# A nanobody against 7,8-dihydroneopterin aldolase

The target is 7,8-dihydroneopterin aldolase from Nitriliruptoria.

Target sequence: MGAGDRIELVGLRAYGRHGVQPEEHTRGQPFVVDVTLSVDLRGAGASDALRDTVDYGALADRVRAAITDTRFDLIEALAEHVAGLALDEPRVEEASVRVAKPHAPVPADVGEVAVSVTRSRESAS

Starting nanobody, numbered sequentially along the chain: QVQLQESGGGLVQPGGSLRLSCAASGSVSSIKLYGWYRQPPGKQREWVATIFGSGGIQYADSVKGRFAISRDNAKNTVYLQMNDLKPEDTAVYYCNALWGTTYSWGQGTQVTVSS

In silico complex, binder last:
């Protein structure tokens, strides 16, 4: 197990239509997603070879597409979907995903609404 | 722990249909959702469809209207009905399941769409 090695995709911003309110479906709003991948980086660091690491550019594109091209009632479900995309990469042992609505239409005066999930791959034995 | 086994792949002509199955065993009562993914030759694995415990369903745009995901809770099995198959649907298809906070993956089944 890598000693805390990770890859971070921070501040991935895209417009989406997630939410239960009518204006969220019709106007949309920005979403901000952070993904932290627990991955052993020792091989890639030693080899300087792209094939030895996670293609985080491709993952970022898949996450952006998830924000723009899917529609969930709850950002909990979007976060779950993104975690599944992250763990689709075999090298990823654990993924932490935060999904934020900076402009969530809530009655309270909050800075943002966000959810975070952490998911793992079944350990090989 | 949850184990998954896919079946139903094969060779089919363009326009044909196949039904994939994914049988779950082990701690099946803890499963919260199932998904289907595929890996086309020489390409990255891509998401195809998800079915949530609530019954909600989502599809990738490339398969919407042609594929249908469903489940049979009595058999602990999820299905992917694939209709109007095209050469670009050729891939190894994998199912996964979320149980607790952990994802498990099957070994995959080959689908080939060719004349």
């Amino acid at each position: 197990m890598g000693a805390g090695d990770r890859i971070e995709l921070v501040g991935l911003r895209a417009y989406g239509r997630h939410g239960v309110q009518p204006e969220e479906h019709t106007r949309g709003q920005p979403f901000v997603v952070d993904v932290t991948l627990s991955v052993d980086l020792r091989g890639a660091g030693a080899s300087d070879a792209l094939r030895d690491t996670v293609d985080y550019g491709a993952l970022a594109d898949r996450v952006r597409a998830a924000i723009t091209d899917t529609r969930f009632d709850l950002i909990e479900a979007l976060a779950e979907h993104v975690a599944g995309l992250a763990l689709d990469e075999p090298r990823v042992e654990e993924a932490s995903v935060r999904v934020a609505k900076p402009h969530a239409p809530v009655p309270a005066d909050v800075g943002e609404v966000a959810v975070s999930v952490t998911r793992s791959r079944e350990s090989a034995s | 722990q949850v184990q998954l086994q896919e079946s139903g792949g094969g060779l089919v002509q363009p326009g044909g249909s196949l039904r994939l199955s994914c049988a779950a065993s082990g701690s099946v009562s803890s499963i919260k959702l199932y998904g289907w993914y595929r890996q086309p030759p020489g390409k990255q694995r891509e998401w195809v469809a998800t079915i949530f415990g609530s019954g909600g369903i989502q599809y990738a745009d490339s398969v919407k209207g042609r594929f249908a995901i469903s489940r049979d809770n009595a058999k602990n099995t999820v299905y992917l009905q694939m209709n109007d198959l095209k050469p670009e649907d050729t891939a190894v298809y994998y199912c996964n399941a979320l149980w607790g906070t952990t994802y498990s993956w099957g070994q995959g089944t080959q689908v080939t769409v060719s004349s």

Every structure and binding effect described here is computed, and none is measured.

## CDR1 and CDR3 along the target's helix and strand

What happens when the starting binder takes L33G in CDR1 and Y103K in CDR3? Predicted binding is far weaker, and no reliable pose emerges. In the baseline, the binder's Leu33 rests on the target's Glu80. Its Tyr103 hydrogen-bonds to Glu80, packs against Gly84, Leu87 and Arg119, and pairs its backbone with Ser120 and Glu122. Glycine removes one side chain and lysine replaces a broad ring with a charged chain, so either could be responsible.

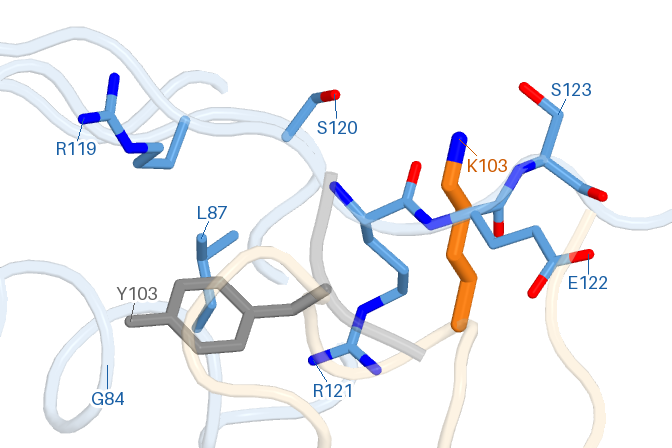
Y103K is overlaid on the baseline pose near Gly84, Leu87 and Arg119, with the old side chain gray, the new one orange and target residues blue. Throughout, dashed lines are the polar contacts of just the one model drawn; the text goes by what most predictions agree on, which may be fewer bonds.

How does the binder fare with T101H and Y103R, both in CDR3? It comes out far behind in the prediction, again without a dependable pose. The binder's Thr101 normally makes a backbone hydrogen bond with the target's Ser120, which histidine could also make in principle. Arginine at 103 would bring a positive charge near the target's Arg119, a plausible problem, though this step cannot separate the two changes.

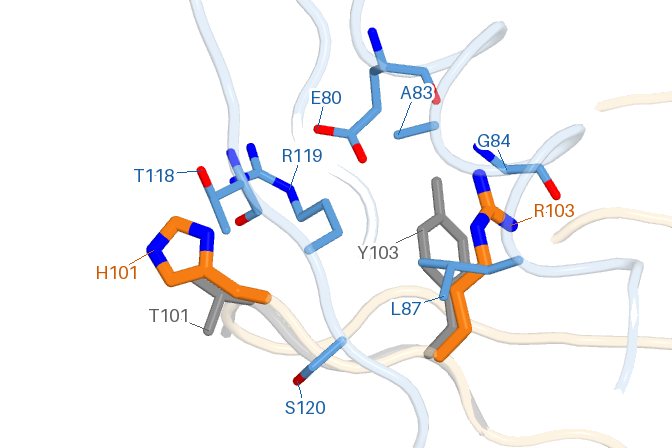
Y103R and T101H are overlaid on the baseline pose near the target's Leu87, Arg119 and Ser120.

What does L33N do on its own? Predicted affinity falls. The binder's Leu33 packs against the target's Glu80, whereas asparagine only grazes it. Glutamate has a short hydrocarbon stretch behind its charged tip, and leucine probably covers this better than a polar amide does.

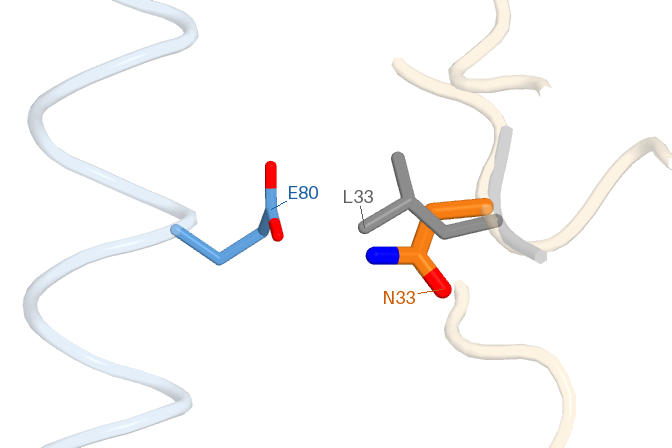
L33N is shown beside the target's Glu80.

## CDR3 beside the target's Ser120 and Glu122

What follows from T102I, in the middle of CDR3? The variant is a better predicted binder and becomes the baseline. The binder's Thr102 hydrogen-bonds to the target's Ser120 and packs on Glu122; isoleucine gives up the bond but keeps the packing. Both residues branch at the beta carbon, a shape that favors an extended backbone. Isoleucine may preserve that geometry while burying more nonpolar surface.

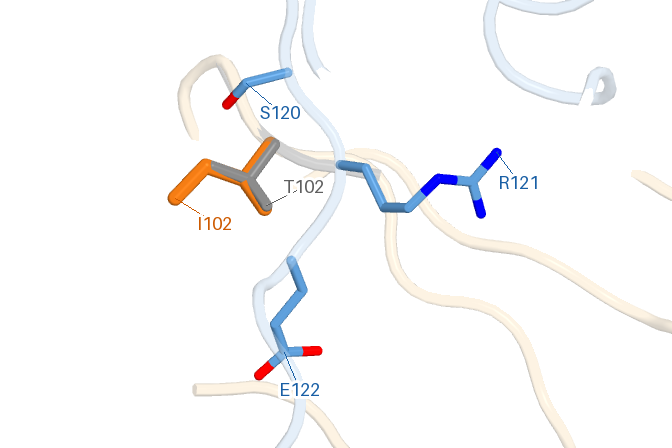
T102I is shown with the target's Ser120, Arg121 and Glu122.

Where do T50E in CDR2 and I102G in CDR3 take this baseline? Predicted binding is greatly reduced, and the binder's placement becomes uncertain. Glycine removes Ile102's packing on the target's Glu122 and can loosen the backbone. The binder's Thr50 only brushes the target's His81, but glutamate there adds charge near an already acidic helix. Either effect could matter.

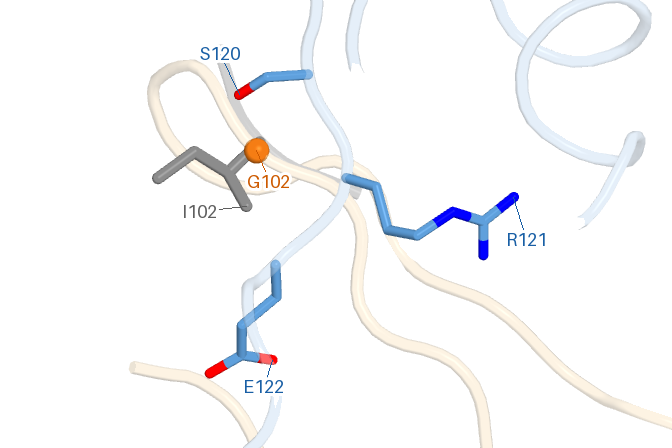
I102G is overlaid on the baseline pose beside the target's Ser120, Arg121 and Glu122.

What about pairing F52V in CDR2 with T101L in CDR3? The result is a much poorer predicted binder with no settled pose. The binder's Phe52 lies against the target's Phe72 and Ala77, which the smaller valine may struggle to reach. Leucine at 101 also removes a beta branch where the backbone meets the target's Ser120. The share of each change is unknown.

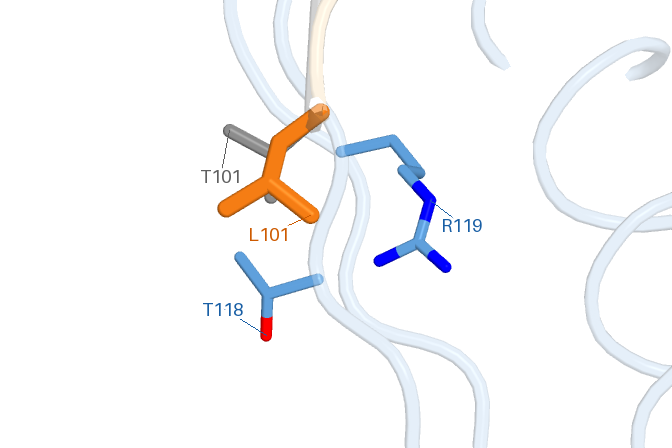
T101L is shown near the target's Thr118 and Arg119.

How does Y103E perform as a single change? Predicted affinity falls steeply, and the complex cannot be placed with confidence. The binder loses the ring that covers the target's Gly84, Leu87 and Arg119. Although glutamate might pair with that arginine, it would also sit near Glu80 and against nonpolar surface, where burying a charge is costly.

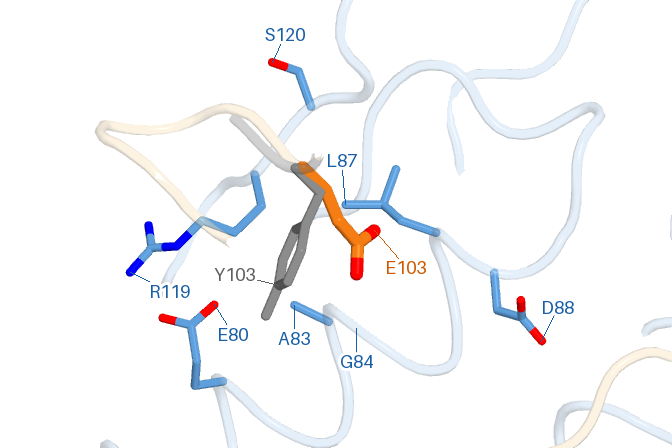
Y103E is overlaid on the baseline pose among the target's Glu80, Gly84, Leu87 and Arg119.

What comes of changing two neighbors with I102P and Y103K? Predicted binding is much weaker, with no trustworthy pose. Proline lacks a backbone NH and could distort the binder where it runs alongside the target's Ser120 and Glu122, while lysine removes the ring at 103. Every charged replacement at 103 has accompanied a large predicted loss, although only glutamate is tested alone.

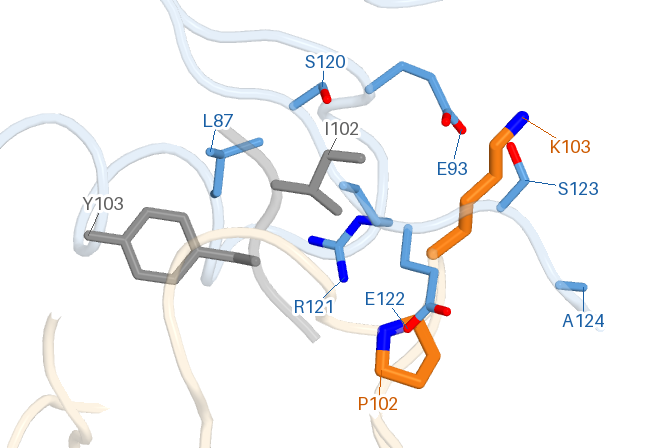
Y103K and I102P are overlaid on the baseline pose near the target's Leu87, Ser120 and Glu122.

How does the binder respond to I102Q? It lands far behind in the prediction and has no well-defined pose. Glutamine is long enough to reach the target's Glu122, on which Ile102 packs. Polarity alone is an unlikely explanation, since threonine is tolerated here. The missing beta branch fits the evidence better.

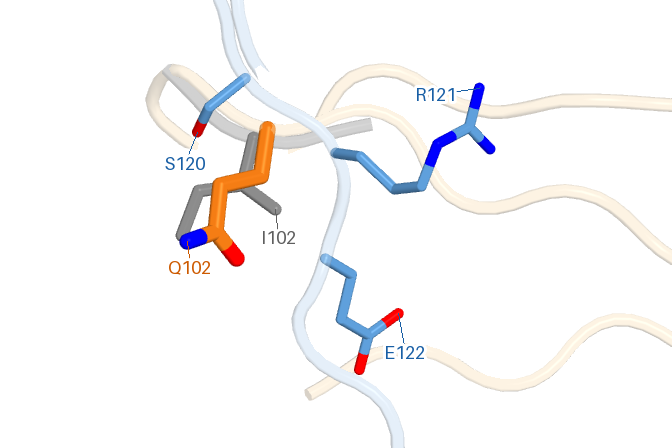
I102Q is shown with the target's Ser120, Arg121 and Glu122.

And what does I102A do at the same position? Predicted binding is again sharply reduced, leaving the pose unresolved. Alanine is nonpolar, but offers the target's Glu122 only a methyl group and has no branch. Taken together, the variants suggest that the binder's position 102 needs a strand-favoring shape first, with nonpolar bulk as a further benefit.

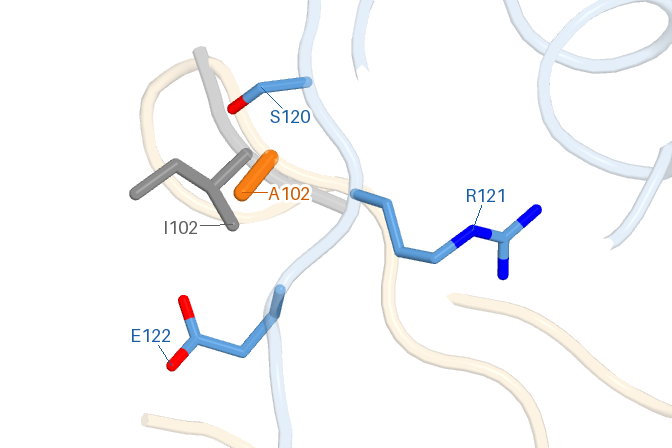
I102A is shown beside the target's Ser120, Arg121 and Glu122.

## The surface around the target's Glu80 and Arg119

What is the effect of G53L in CDR2 together with Y103F in CDR3? Predicted affinity rises, and both changes join the baseline. The binder's Phe103 loses tyrosine's hydrogen bonds to the target's Glu80, but keeps the other packing and backbone bonds and adds contact with Ala83. The binder's Thr101 now also packs on Arg119. A ring without a hydroxyl may seat more snugly here. Position 53 makes no lasting target contact before or after, yet an indirect contribution remains possible.

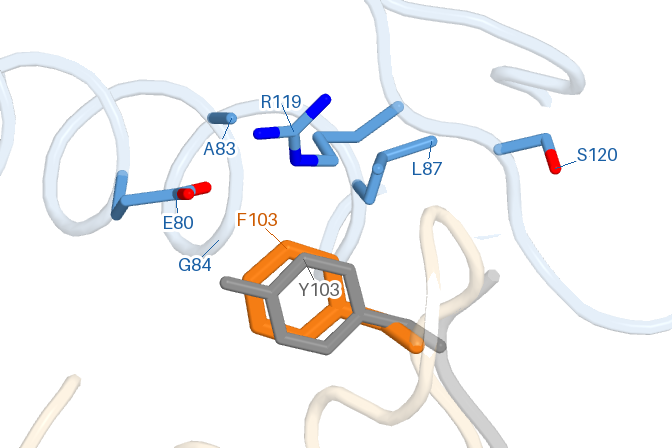
Y103F is shown among the target's Glu80, Ala83, Gly84, Leu87 and Arg119.

How do L33F in CDR1 and L98S in CDR3 compare with this baseline? They give a far poorer predicted binder whose pose is uncertain. Both binder leucines now only skim the target's Glu80, and Leu98 also brushes Arg119. Such light contacts do not explain so large a loss, though either change might disturb how the binder's loops pack together.

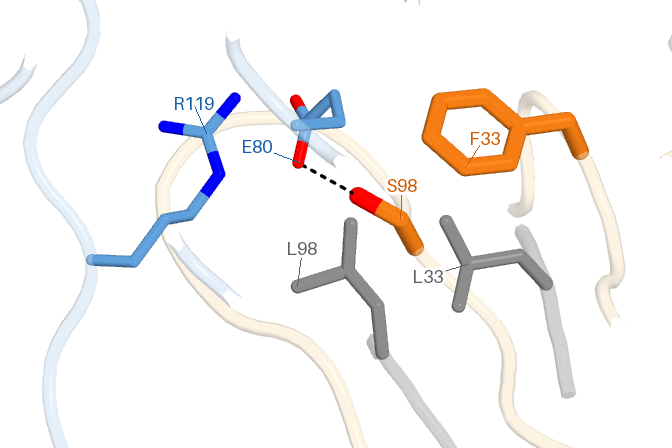
L98S and L33F are shown near the target's Glu80 and Arg119.

What if the reversal F103Y is combined with V28T in CDR1? Predicted binding is weaker. The binder's Tyr103 recovers its hydrogen bonds to the target's Glu80, but its contact with Ala83 disappears, as does Thr101's packing on Arg119. Position 28 has no persistent target contact with either residue. This suggests that the packing is worth more than those hydrogen bonds, although V28T could contribute to the loss.

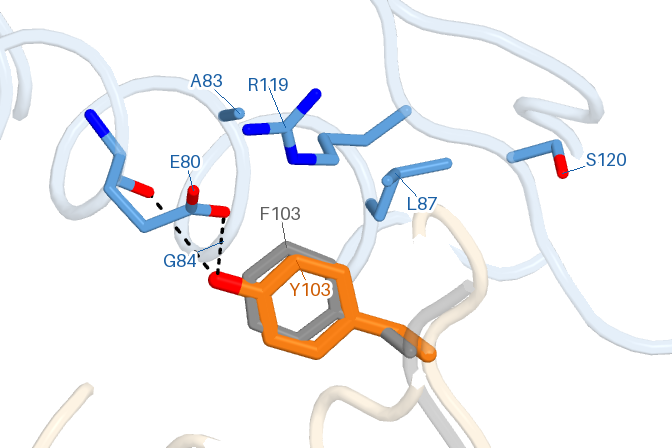
F103Y is shown with the target's Glu80, Ala83, Leu87 and Arg119.

How does F103Y fare alongside T101S instead? This pair comes out far behind in the prediction. The binder's Tyr103 again trades the target's Ala83 for bonds to Glu80. Ser101 keeps the backbone bond with Ser120 but does not pack on Arg119, and the binder's Gln44 loses its hydrogen bond to the target's Asp55. The larger drop than in the previous step hints that threonine's methyl group matters, perhaps by steadying the backbone.

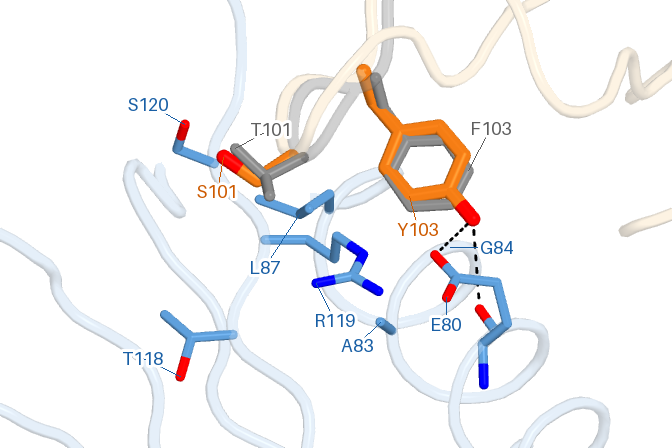
F103Y and T101S are shown near the target's Glu80, Ala83, Arg119 and Ser120.

## CDR2 and its neighbors near the target's Phe72 and Glu80

What does adding a hydroxyl through F52Y do? Predicted binding is reduced. The binder's Phe52 packs on the target's Phe72 and Ala77, while tyrosine holds only Phe72. Its hydroxyl gains no hydrogen bond with the target and may push the ring away from the small, nonpolar alanine.

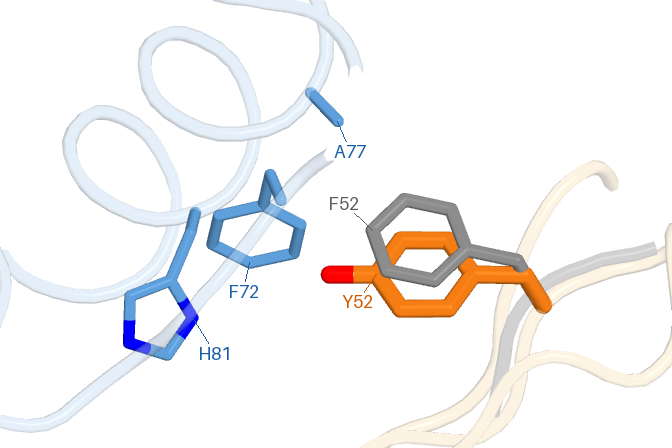
F52Y is shown with the target's Phe72, Ala77 and His81.

How much difference does L98V make at the base of CDR3? Predicted affinity drops a long way, and no convincing pose remains. The binder's Leu98 has only glancing contacts with the target's Glu80 and Arg119, too little to account for this. Its length and shape may support CDR3, a role that both valine and the earlier serine could fail to fill.

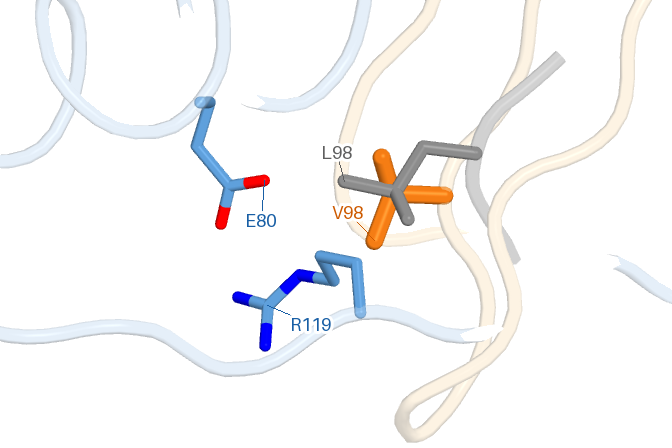
L98V is shown near the target's Glu80 and Arg119.

What happens with the larger side chains of L33F and F52W? The variant is a poorer predicted binder. The binder's Phe33 packs on the target's Glu80, which leucine hardly reaches in this baseline, and Trp52 keeps Phe72 and Ala77 while also meeting Glu80. These added contacts do not explain the loss, though two bulky rings may crowd the same spot. Because the pose survives L33F here, L98S is the likelier cause of the earlier loss of pose.

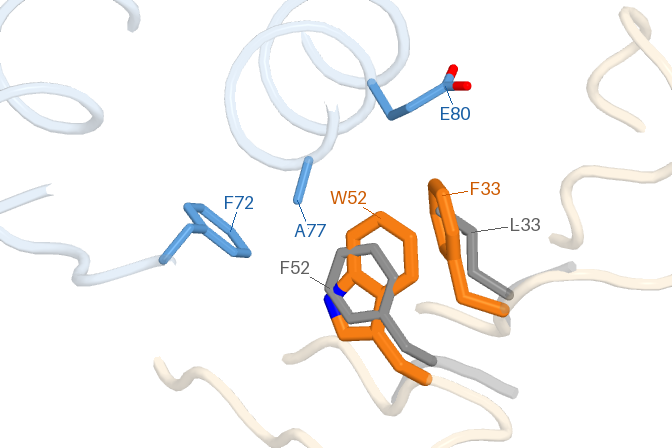
F52W and L33F are shown with the target's Phe72, Ala77 and Glu80.

What do two glycines in CDR2, S54G and Q58G, bring? Predicted binding is improved, and both are carried forward. The binder's Gln58 hydrogen-bonds to the backbone of the target's Arg71 and packs on Phe72; glycine keeps just a faint touch of Phe72. Position 54 has no regular target contact either way.

Elsewhere, the binder's Phe52 now packs on the target's Glu80 and its Asp61 on Asp69, and its Lys64 hydrogen-bonds to Asp69's backbone, while Gln44 loses its bond to Asp55. Less bulk or more flexibility may let the binder settle differently, but neither glycine can be credited alone.

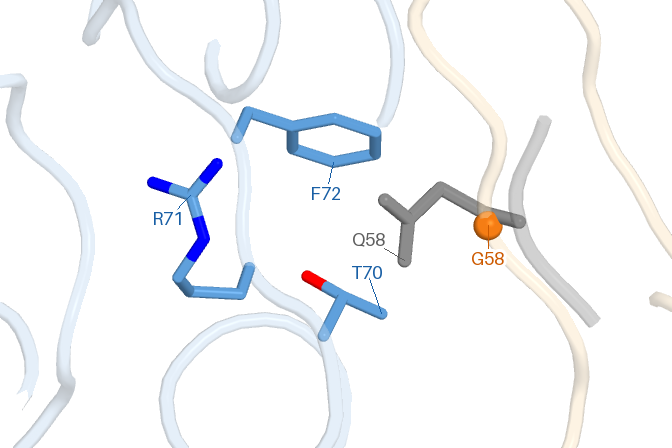
Q58G is shown beside the target's Thr70, Arg71 and Phe72.

What results from T50I in CDR2 with S104P in CDR3? Predicted binding is far weaker. The binder's Ile50 packs on the target's Phe72 and His81, where threonine merely brushes His81. However, Pro104 gives up serine's hydrogen bond and most of its packing with the target's Glu122. The binder's Phe103 also loses its backbone bond to Glu122, and Thr101 its contact with Arg119. This points to proline disrupting the backbone pairing, though isoleucine's own effect is unknown.

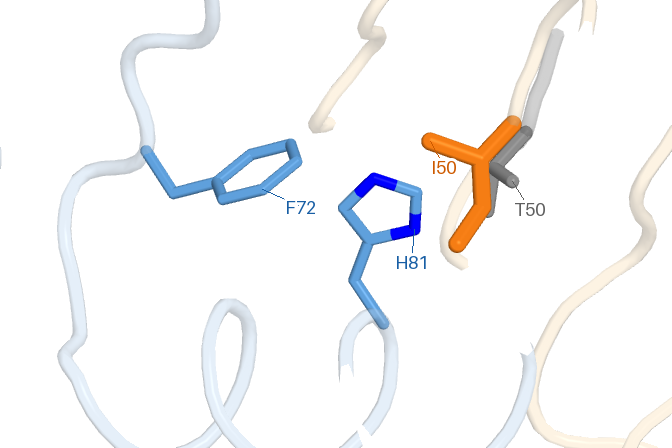
T50I is shown with the target's Phe72 and His81.

## The whole interface

The best design carries G53L, S54G, Q58G, T102I and Y103F. It is a far better predicted binder than the start, and its interface is modelled with confidence.

Its sequence is: QVQLQESGGGLVQPGGSLRLSCAASGSVSSIKLYGWYRQPPGKQREWVATIFLGGGIGYADSVKGRFAISRDNAKNTVYLQMNDLKPEDTAVYYCNALWGTIFSWGQGTQVTVSS

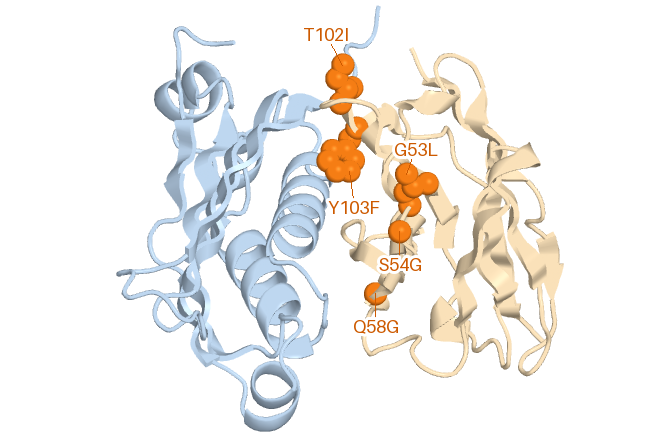
The final complex shows the target in pale blue and the binder in pale orange, with side chains that differ from the start as orange spheres.

The predictions favor a CDR3 whose backbone pairs with the target's Ser120 and Glu122. On the binder, that means beta-branched Thr101 and Ile102, Phe103 covering the target's Ala83, Gly84, Leu87 and Arg119, and Ser104 hydrogen-bonded to Glu122. They also favor the binder's Phe52 against the target's Phe72 and Ala77, leucines at 33 and 98, and glycines at 54 and 58 as a pair.

The binder's framework completes the interface. Tyr37, Arg45 and Trp105 gather around the target's Asp88, with Arg45 forming a salt bridge, and Trp47 covers the target's Thr70, His81 and Leu85. No step varies these residues, so their preferences are untested.

The predictions argue against charge at the binder's position 103, side chains lacking a beta branch at 102, shorter residues at 98, a hydroxyl on the ring at 52 and, less certainly, proline in the paired stretch of CDR3. On this target, well-fitted packing and intact backbone pairing appear to count for more than additional side-chain hydrogen bonds.